# Designing a minibinder for a DUF3310 domain-containing protein

A tryptophan on one of the target's helices marks this site on a DUF3310 domain-containing protein, amid other aromatic side chains and beside a basic patch. The binder is a helical miniprotein of 93 residues. Every structure here is a model, and every effect comes from comparing predicted interfaces, not from experiment.

Target sequence: MTEEKINHPAHYNQLPHEVIEIVADRDFCSGNVVKYLMRAPYKGNAVDDLKKARWYLIWLLEHNYPIGSRDLYHKEYRMTCENANAISGPGAGEISKAIKLFVSGYGEEALAAIDKAIDEQESEK

Starting binder: SSDERVEELLKELDEVLEEIKKAPKEDKKELYAELQKVLLEIIELYFKLSSGLRERVKEAIRKVLKEYGVPDEWIEDAVEDAVEEAEAIYRSQ

A model of the two together, with the target as the first chain:
């Protein structure tokens, strides 16, 4: 109870970096895009998390908010890419792609990758 | 105390939310940044608060989520996500 309550299910711990360390300095919506993309493969209902990430990404695009990392040489960018490269499980390819596109500043391309991940998950139903 | 600090921050949060409702679209970006800054400080203190004040913080989080337009059906899940983040921050201190 206490360990799972504190840090989510144990398979979240497969990622090299805690998500809070990555998103702490991001604005609310940008942090949630990263969080839900990293959570989706591990939370049991990936489609729900992918739709949440999609929603926050659309919000950023519609309000012209920054998409990428502030500094491509900052440790936040590196940690995000290392987590993206470590993602495994259903949909990992498109989810990893979406994360890397997002933090590199390619918001529309990240959105397309999220949509493809959702379509793949929903097609398997 | 942490309770006294968060009571001040909750008042500031409400003021920023009211400013956002009045602001022209081009001015909202800075107000959203201010909103996030205030909310983050509240979240950093969450597990140091009395239980009554924690419930007031959860209501403030709901107001922020509604301001962003988060679908109603996700709001309670998003509140719990914020509490989990607060717990992680608390443990890191």
């Amino acid at each position: 109870m206490t360990e799972e309550k504190i840090n989510h299910p144990a398979h979240y711990n497969q990622l090299p970096h805690e998500v809070i360390e990555i998103v702490a300095d991001r604005d609310f919506c940008s942090g949630n895009v990263v969080k839900y993309l990293m959570r989706a493969p591990y939370k049991g209902n990936a489609v729900d998390d992918l739709k949440k990430a999609r929603w926050y990404l659309i919000w950023l695009l519609e309000h012209n908010y920054p998409i990428g990392s502030r500094d491509l040489y900052h440790k936040e960018y590196r940690m995000t890419c290392e987590n993206a490269n470590a993602i495994s499980g259903p949909g990992a390819g498109e989810i990893s792609k979406a994360i890397k596109l997002f933090v590199s500043g390619y918001g529309e391309e990240a959105l397309a990758a999220i949509d493809k991940a959702i379509d793949e998950q929903e097609s398997e139903k | 105390s942490s309770d006294e600090r968060v009571e001040e921050l909750l008042k500031e949060l409400d003021e920023v939310l009211e400013e956002i409702k009045k602001a022209p679209k081009e001015d909202k970006k800075e107000l959203y940044a201010e909103l996030q800054k205030v909310l983050l400080e509240i979240i950093e203190l969450y597990f140091k608060l009395s239980s009554g004040l924690r419930e007031r913080v959860k209501e403030a989080i709901r107001k922020v989520l509604k301001e962003y337009g988060v679908p109603d059906e996700w709001i309670e899940d998003a509140v719990e996500d914020a509490v989990e983040e607060a717990e992680a921050i608390y443990r890191s201190q």

That tryptophan, W59, lies against binder Y32 and Y68. The binder's fourth helix runs past target K52, R39 and K35 toward I20. Each mutant is made from, and compared with, the current lead, initially this starting binder.

## A to F at position 82, S to M at position 92

Neither A82 nor S92, both in the binder's fourth helix, keeps a steady contact with the target. The mutant is a better predicted binder and becomes the current lead. M92 reaches target I20 and E21, plausibly extending the nonpolar interface. F82 makes no lasting contact, though it could help indirectly.

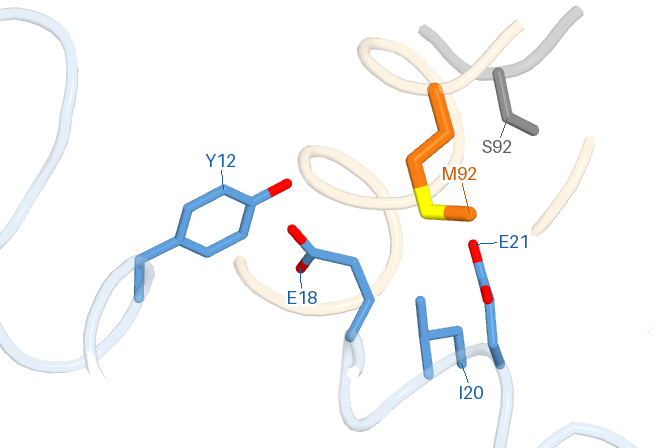
S to M at position 92 near target I20 and E21, with the old side chain gray, the new one orange and target residues blue. Throughout, dashed lines are the polar contacts of just the one model drawn; the discussion ignores those that don't recur across predictions.

## L to W at position 40, A to R at position 78

Binder L40, in the second helix, grazes target A24, while A78, in the fourth, grazes target Y36. The changes are predicted to weaken binding greatly. W40 lies against target I20 and A24. R78 hydrogen-bonds to target Y56 but sits close to K52, so charge repulsion may contribute, as may the added bulk.

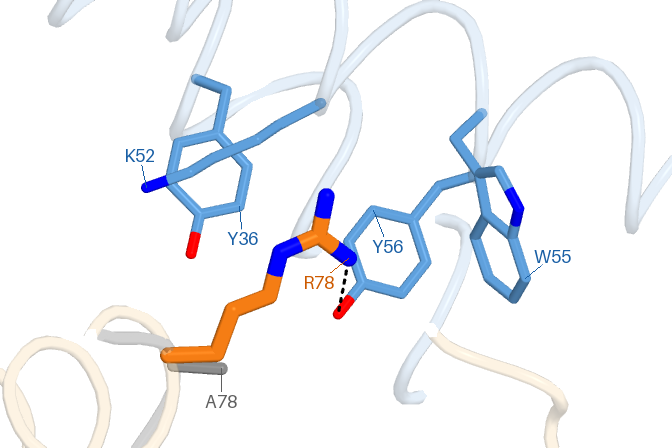
A to R at position 78, with target Y36, K52, W55 and Y56.

## Y to M at position 68, W to D at position 74

In the binder's third helix, Y68 contacts target F28, C29 and W59. Binder W74 covers target K51, K52 and W55. This mutant is a poorer predicted binder. M68 rests on target W55 and W59, keeping a backbone hydrogen bond to W59. D74 has no stable partner, and losing the large ring is a likely cost.

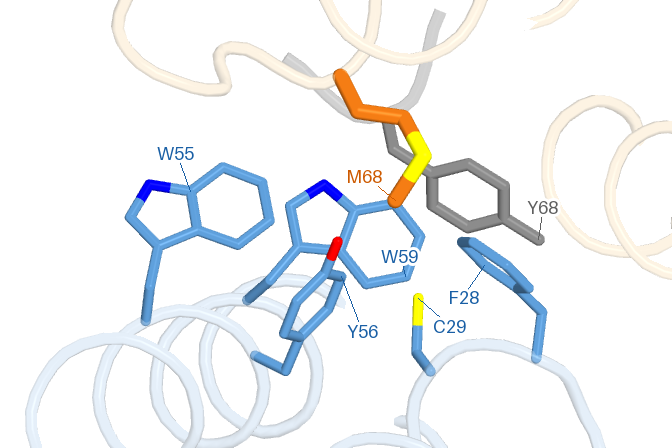
Y to M at position 68, with target F28, C29, W55, Y56 and W59.

## L to K at position 40, Y to M at position 68

Binder L40 only brushes target A24, and Y68 sits against target F28, C29 and W59. The pair is predicted to strengthen binding and is carried forward. K40 touches target F28 and hydrogen-bonds to the backbone of V23 and R26, a good use for an amine. M68 behaves as before, which points to D74 as the previous mutant's problem, although K40 could be masking a cost of methionine.

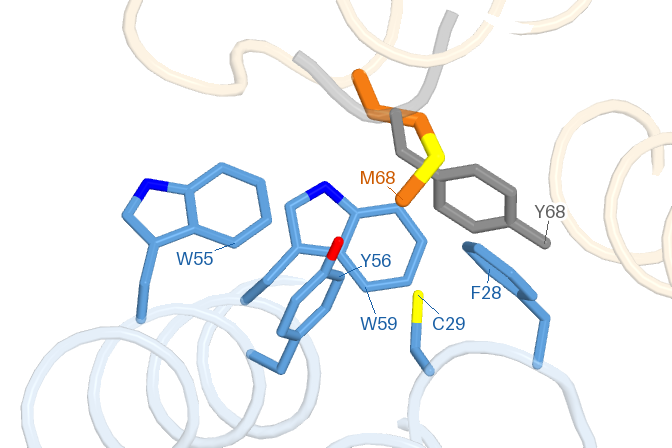
Y to M at position 68, beside target W55 and W59.

## E to K at position 84, A to S at position 88

In the binder's fourth helix, E84 forms a salt bridge with target R39, and A88 rests on target I20. Predicted binding weakens sharply. K84 gives up the bridge and approaches target K43, probably trading attraction for repulsion. The more polar S88 leaves I20 and just reaches target H8.

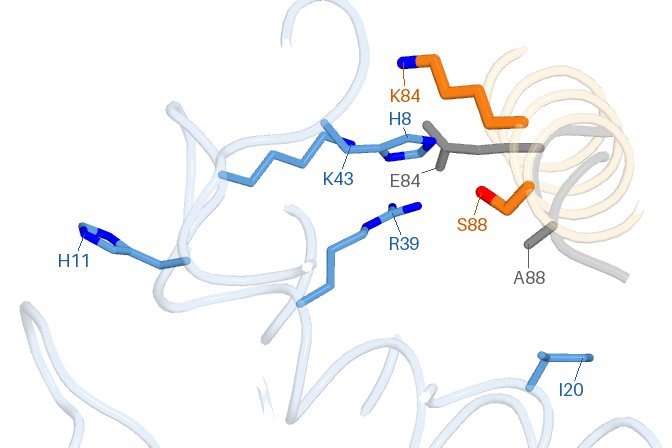
E to K at position 84 and A to S at position 88, with target H8, I20, R39 and K43.

## Y to F at position 32, E to L at position 84

Binder Y32, in the second helix, lies on target W59 and H63, while E84 pairs with target R39. The result is a poorer predicted binder. F32 keeps both contacts, but L84 finds none. Losing the salt bridge would explain both setbacks at position 84, though neither mutant isolates it.

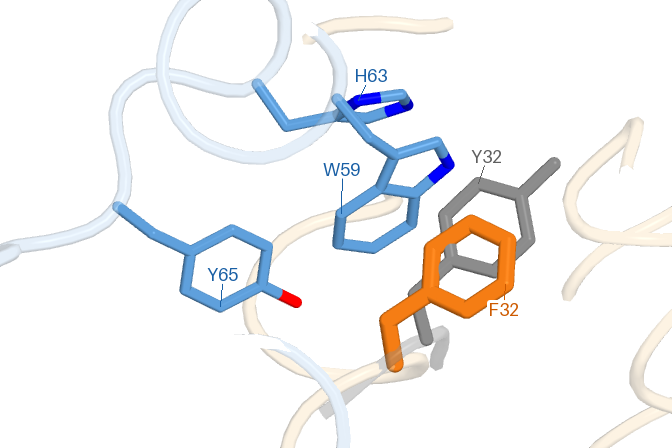
Y to F at position 32, with target W59, H63 and Y65.

## L to F at position 65, D to H at position 81

Binder L65, in the third helix, contacts target F28. D81, in the fourth, bridges to target R39 and K52 and hydrogen-bonds to Y36. These changes are predicted to weaken binding. The binder shifts, and F65 only skims target N32 and Y56. H81 hydrogen-bonds to target N32, K35 and R39, which may not make up for the lost charge pairing.

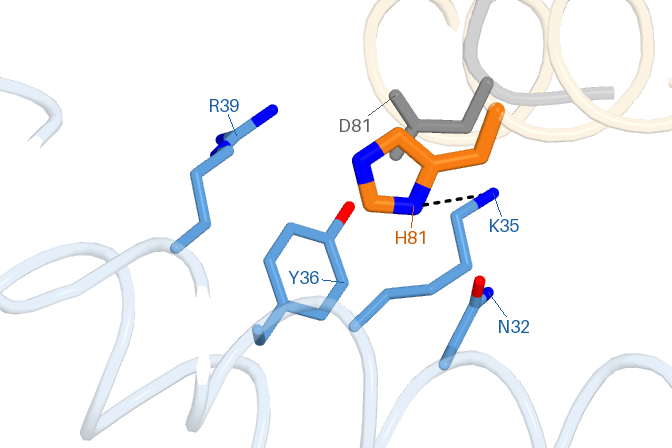
D to H at position 81, with target N32, K35, Y36 and R39 and the old binder overlaid on the new pose.

## A to V at position 33, V to T at position 70

Binder A33 has a backbone hydrogen bond with target Y65, and V70, in a loop, leans on target W55. The mutant is a much poorer predicted binder. V33 presses against Y65, while T70 hardly meets W55. A hydroxyl may suit that ring poorly, and valine's branching may strain the second helix.

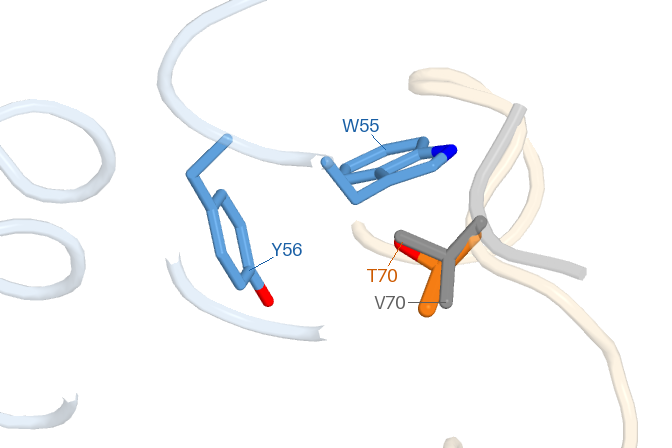
V to T at position 70, with target W55 and Y56.

## A to I at position 33, K to L at position 40

Binder A33 hydrogen-bonds to target Y65, and K40 to the backbone of target V23 and R26. Here the model predicts far weaker binding. I33 lies against Y65, and L40 cannot make the lysine's bonds. Both mutants with a branched residue at position 33 fare badly, hinting at limited room, but each carries a second suspect.

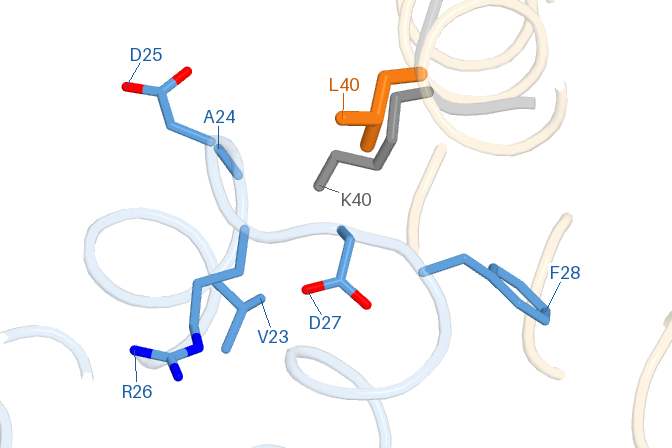
K to L at position 40, with target V23 through F28.

## Y to F at position 32, M to I at position 68

Binder Y32 touches target W59 and H63, and M68 spans target W55 and W59. Together the changes give a poorer predicted binder. F32 again preserves its contacts, while I68 holds W59 but loses W55. Isoleucine's shorter reach may be responsible, though a cost from removing the tyrosine hydroxyl remains possible.

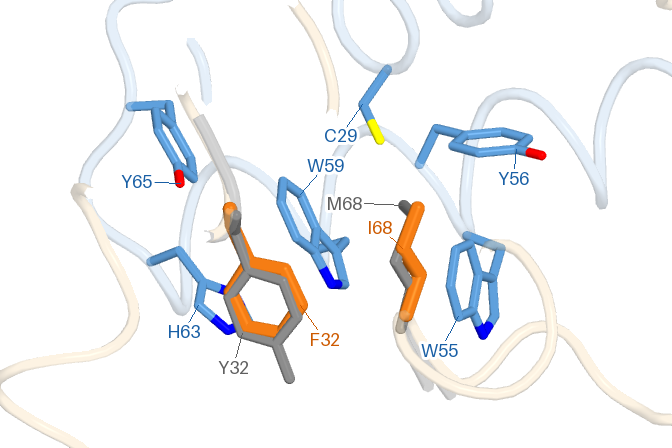
M to I at position 68 and Y to F at position 32, with target W55, W59 and H63.

## Q to F at position 36, D to E at position 81

Binder Q36, in the second helix, touches target F28 and C29 and hydrogen-bonds to their backbone. D81 pairs with target R39 and K52. Binding is predicted to strengthen, making this the current lead. F36 nestles among target D27, F28, C29, W59 and Y65, and this packing may outweigh the hydrogen bonds lost here and near Y65. The longer E81 bridges to target K35 and R39, still bonding to Y36. Either change could supply the gain.

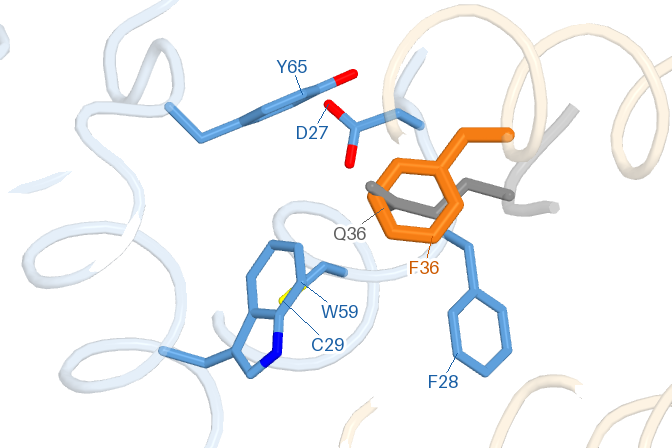
Q to F at position 36, with target D27, F28, C29, W59 and Y65.

## K to E at position 40, L to A at position 65

In the current lead, binder K40 only brushes target A24 and D25, and L65 rests on target F28. This pair is predicted to weaken binding. A65 falls short of F28, and E40 grazes target R26 and D27. Lost packing and an acid beside D27 are both plausible causes.

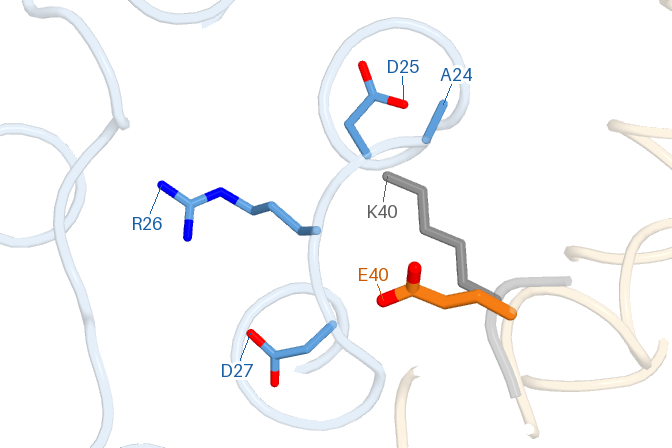
K to E at position 40, with target A24, D25, R26 and D27.

## W to F at position 74, A to G at position 88

Binder W74 lies on target K52 and W55, and A88 on target I20. A poorer predicted binder results. F74 keeps both partners and adds target K51, while G88 nearly loses I20. Glycine may also loosen the helix, and the smaller ring may bury less surface.

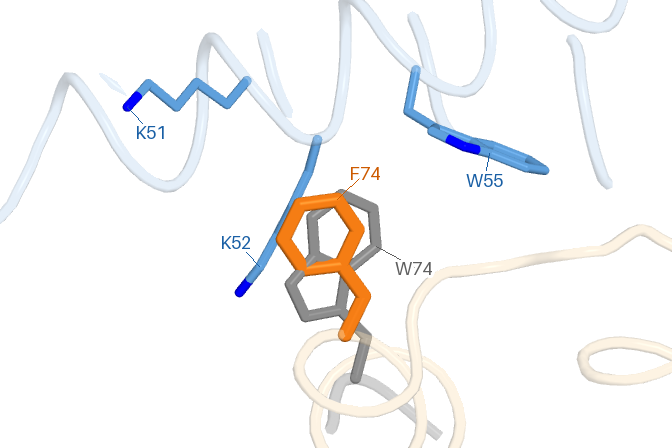
W to F at position 74, with target K51, K52 and W55.

## K to E at position 37, M to L at position 68

Binder K37 has no consistent target partner, while M68 now contacts target F28, C29, Y56 and W59. Predicted binding is essentially unchanged, so the current lead stays. L68 retains F28 and W59, apparently enough. E37 nears target D27, but binder K40 gains a salt bridge to D27 that may offset the repulsion.

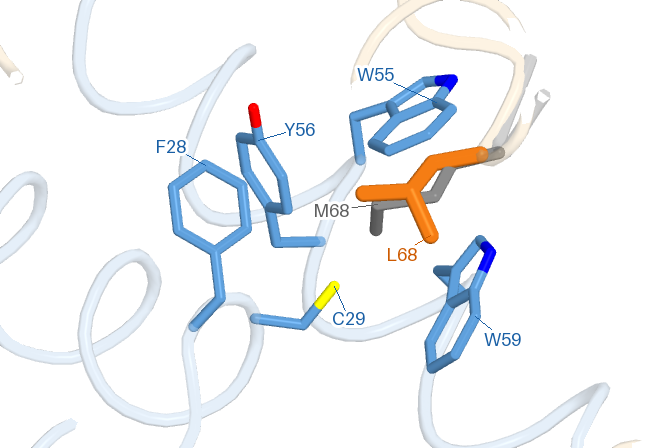
M to L at position 68, with target F28, C29, W55, Y56 and W59.

## K to F at position 29, M to L at position 68

Binder K29, in the second helix, lies along target Y65, and M68 touches target F28, C29, Y56 and W59. The mutant is predicted to bind about as well and is not kept. F29 meets target Y65 and P66, while binder A33 loses Y65. Leucine again seems an adequate substitute at position 68.

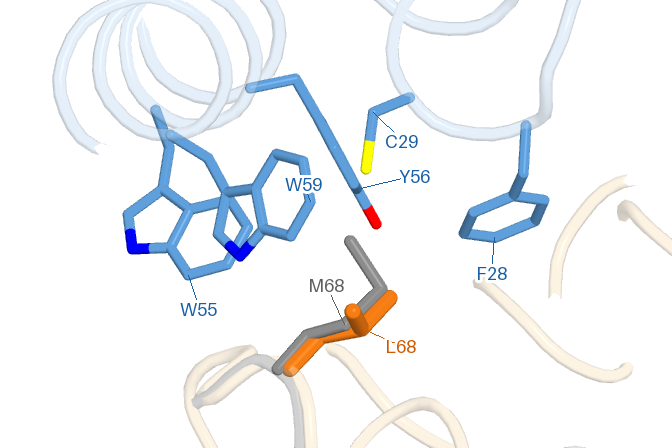
M to L at position 68, beside target F28 and W59.

## F to Y at position 36, P to Q at position 71

Binder F36 sits among target D27, F28, C29, W59 and Y65, and the loop residue P71 touches target W55. There is no clear change in predicted binding, and the current lead stands. The new tyrosine keeps the same neighbors, suggesting that the ring is what counts. Q71 leaves W55 at little apparent cost.

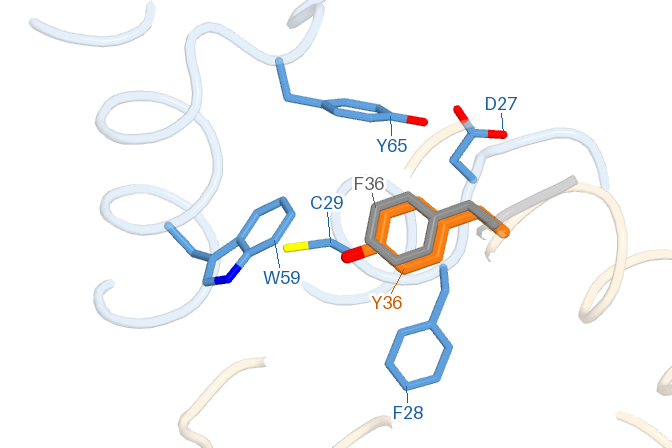
F to Y at position 36, with target D27, F28, C29, W59 and Y65.

## K to R at position 29, E to D at position 85

Binder K29 contacts target Y65, while E85 touches target I20 and pairs with K35. Predicted binding holds level, so neither change is adopted. Both preserve charge and contacts, which probably explains the tie. R29 adds a hydrogen bond to the backbone of target N64 without evident benefit.

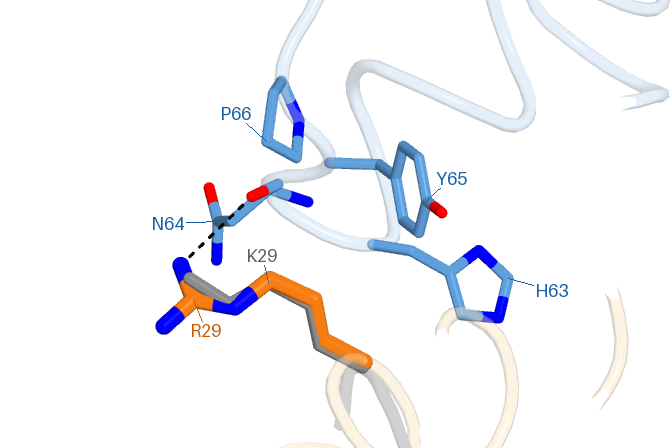
K to R at position 29, with target H63, N64, Y65 and P66.

## K to E at position 40, E to D at position 81

Binder K40 skims target A24 and D25, and E81 bridges to target K35 and R39. The changes are predicted to weaken binding. D81 swaps K35 for target K52, and E40 again lies near target D27. Two setbacks with E40 suggest that an acid is unwelcome there, though the shorter D81 may share the cost.

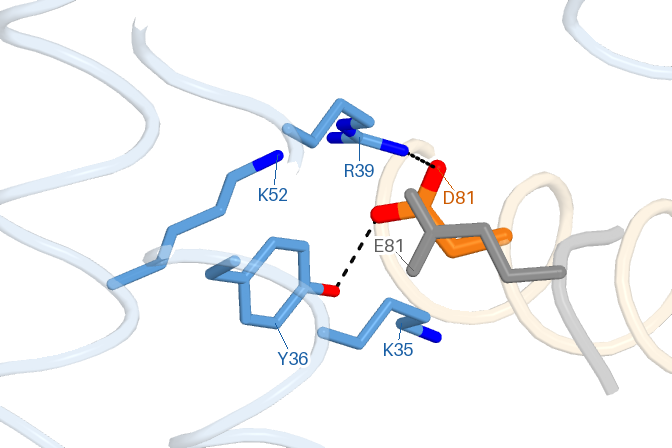
E to D at position 81, with target K35, Y36, R39 and K52.

## The resulting design

The best design is the mutant that introduced F36 and E81, and it also carries K40, M68, F82 and M92. It is a far better predicted binder than the start, with a confidently modelled interface.

Final binder: SSDERVEELLKELDEVLEEIKKAPKEDKKELYAELFKVLKEIIELYFKLSSGLRERVKEAIRKVLKEMGVPDEWIEDAVEEFVEEAEAIYRMQ

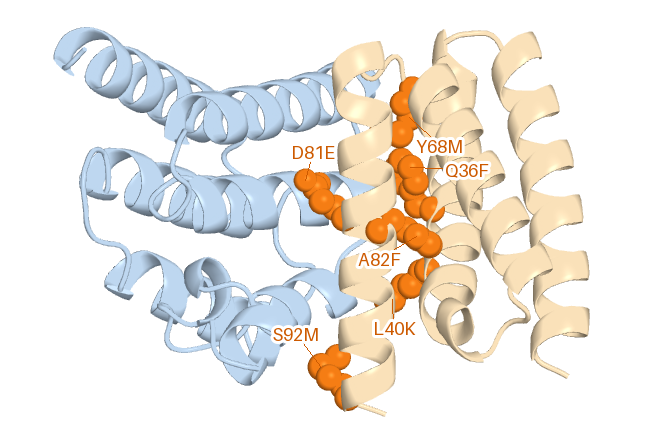
The final complex, with the target pale blue, the binder pale orange and side chains that differ from the start as orange spheres.

## What this target wants

Since changes came in pairs, single-position preferences are inferences. Around target F28, C29 and W59, the predictions favor nonpolar packing from the binder: F or Y at position 36, M or L at 68, L65 and Y32. Target W55 is best served by binder V70 and W74, and target I20 by binder A88, I89 and M92.

Facing target K35, R39 and K52, the predictions favor acids at binder positions 77, 81, 84 and 85, with glutamate preferred at 81. Lysine fares best at position 40, despite its light contact in the final model. Positions 29, 37 and 71 appear tolerant.

The predictions argue against positive charges at binder positions 78 and 84, an acid at 40 or 74, branched residues at 33, and polar or smaller replacements at 70 and 88.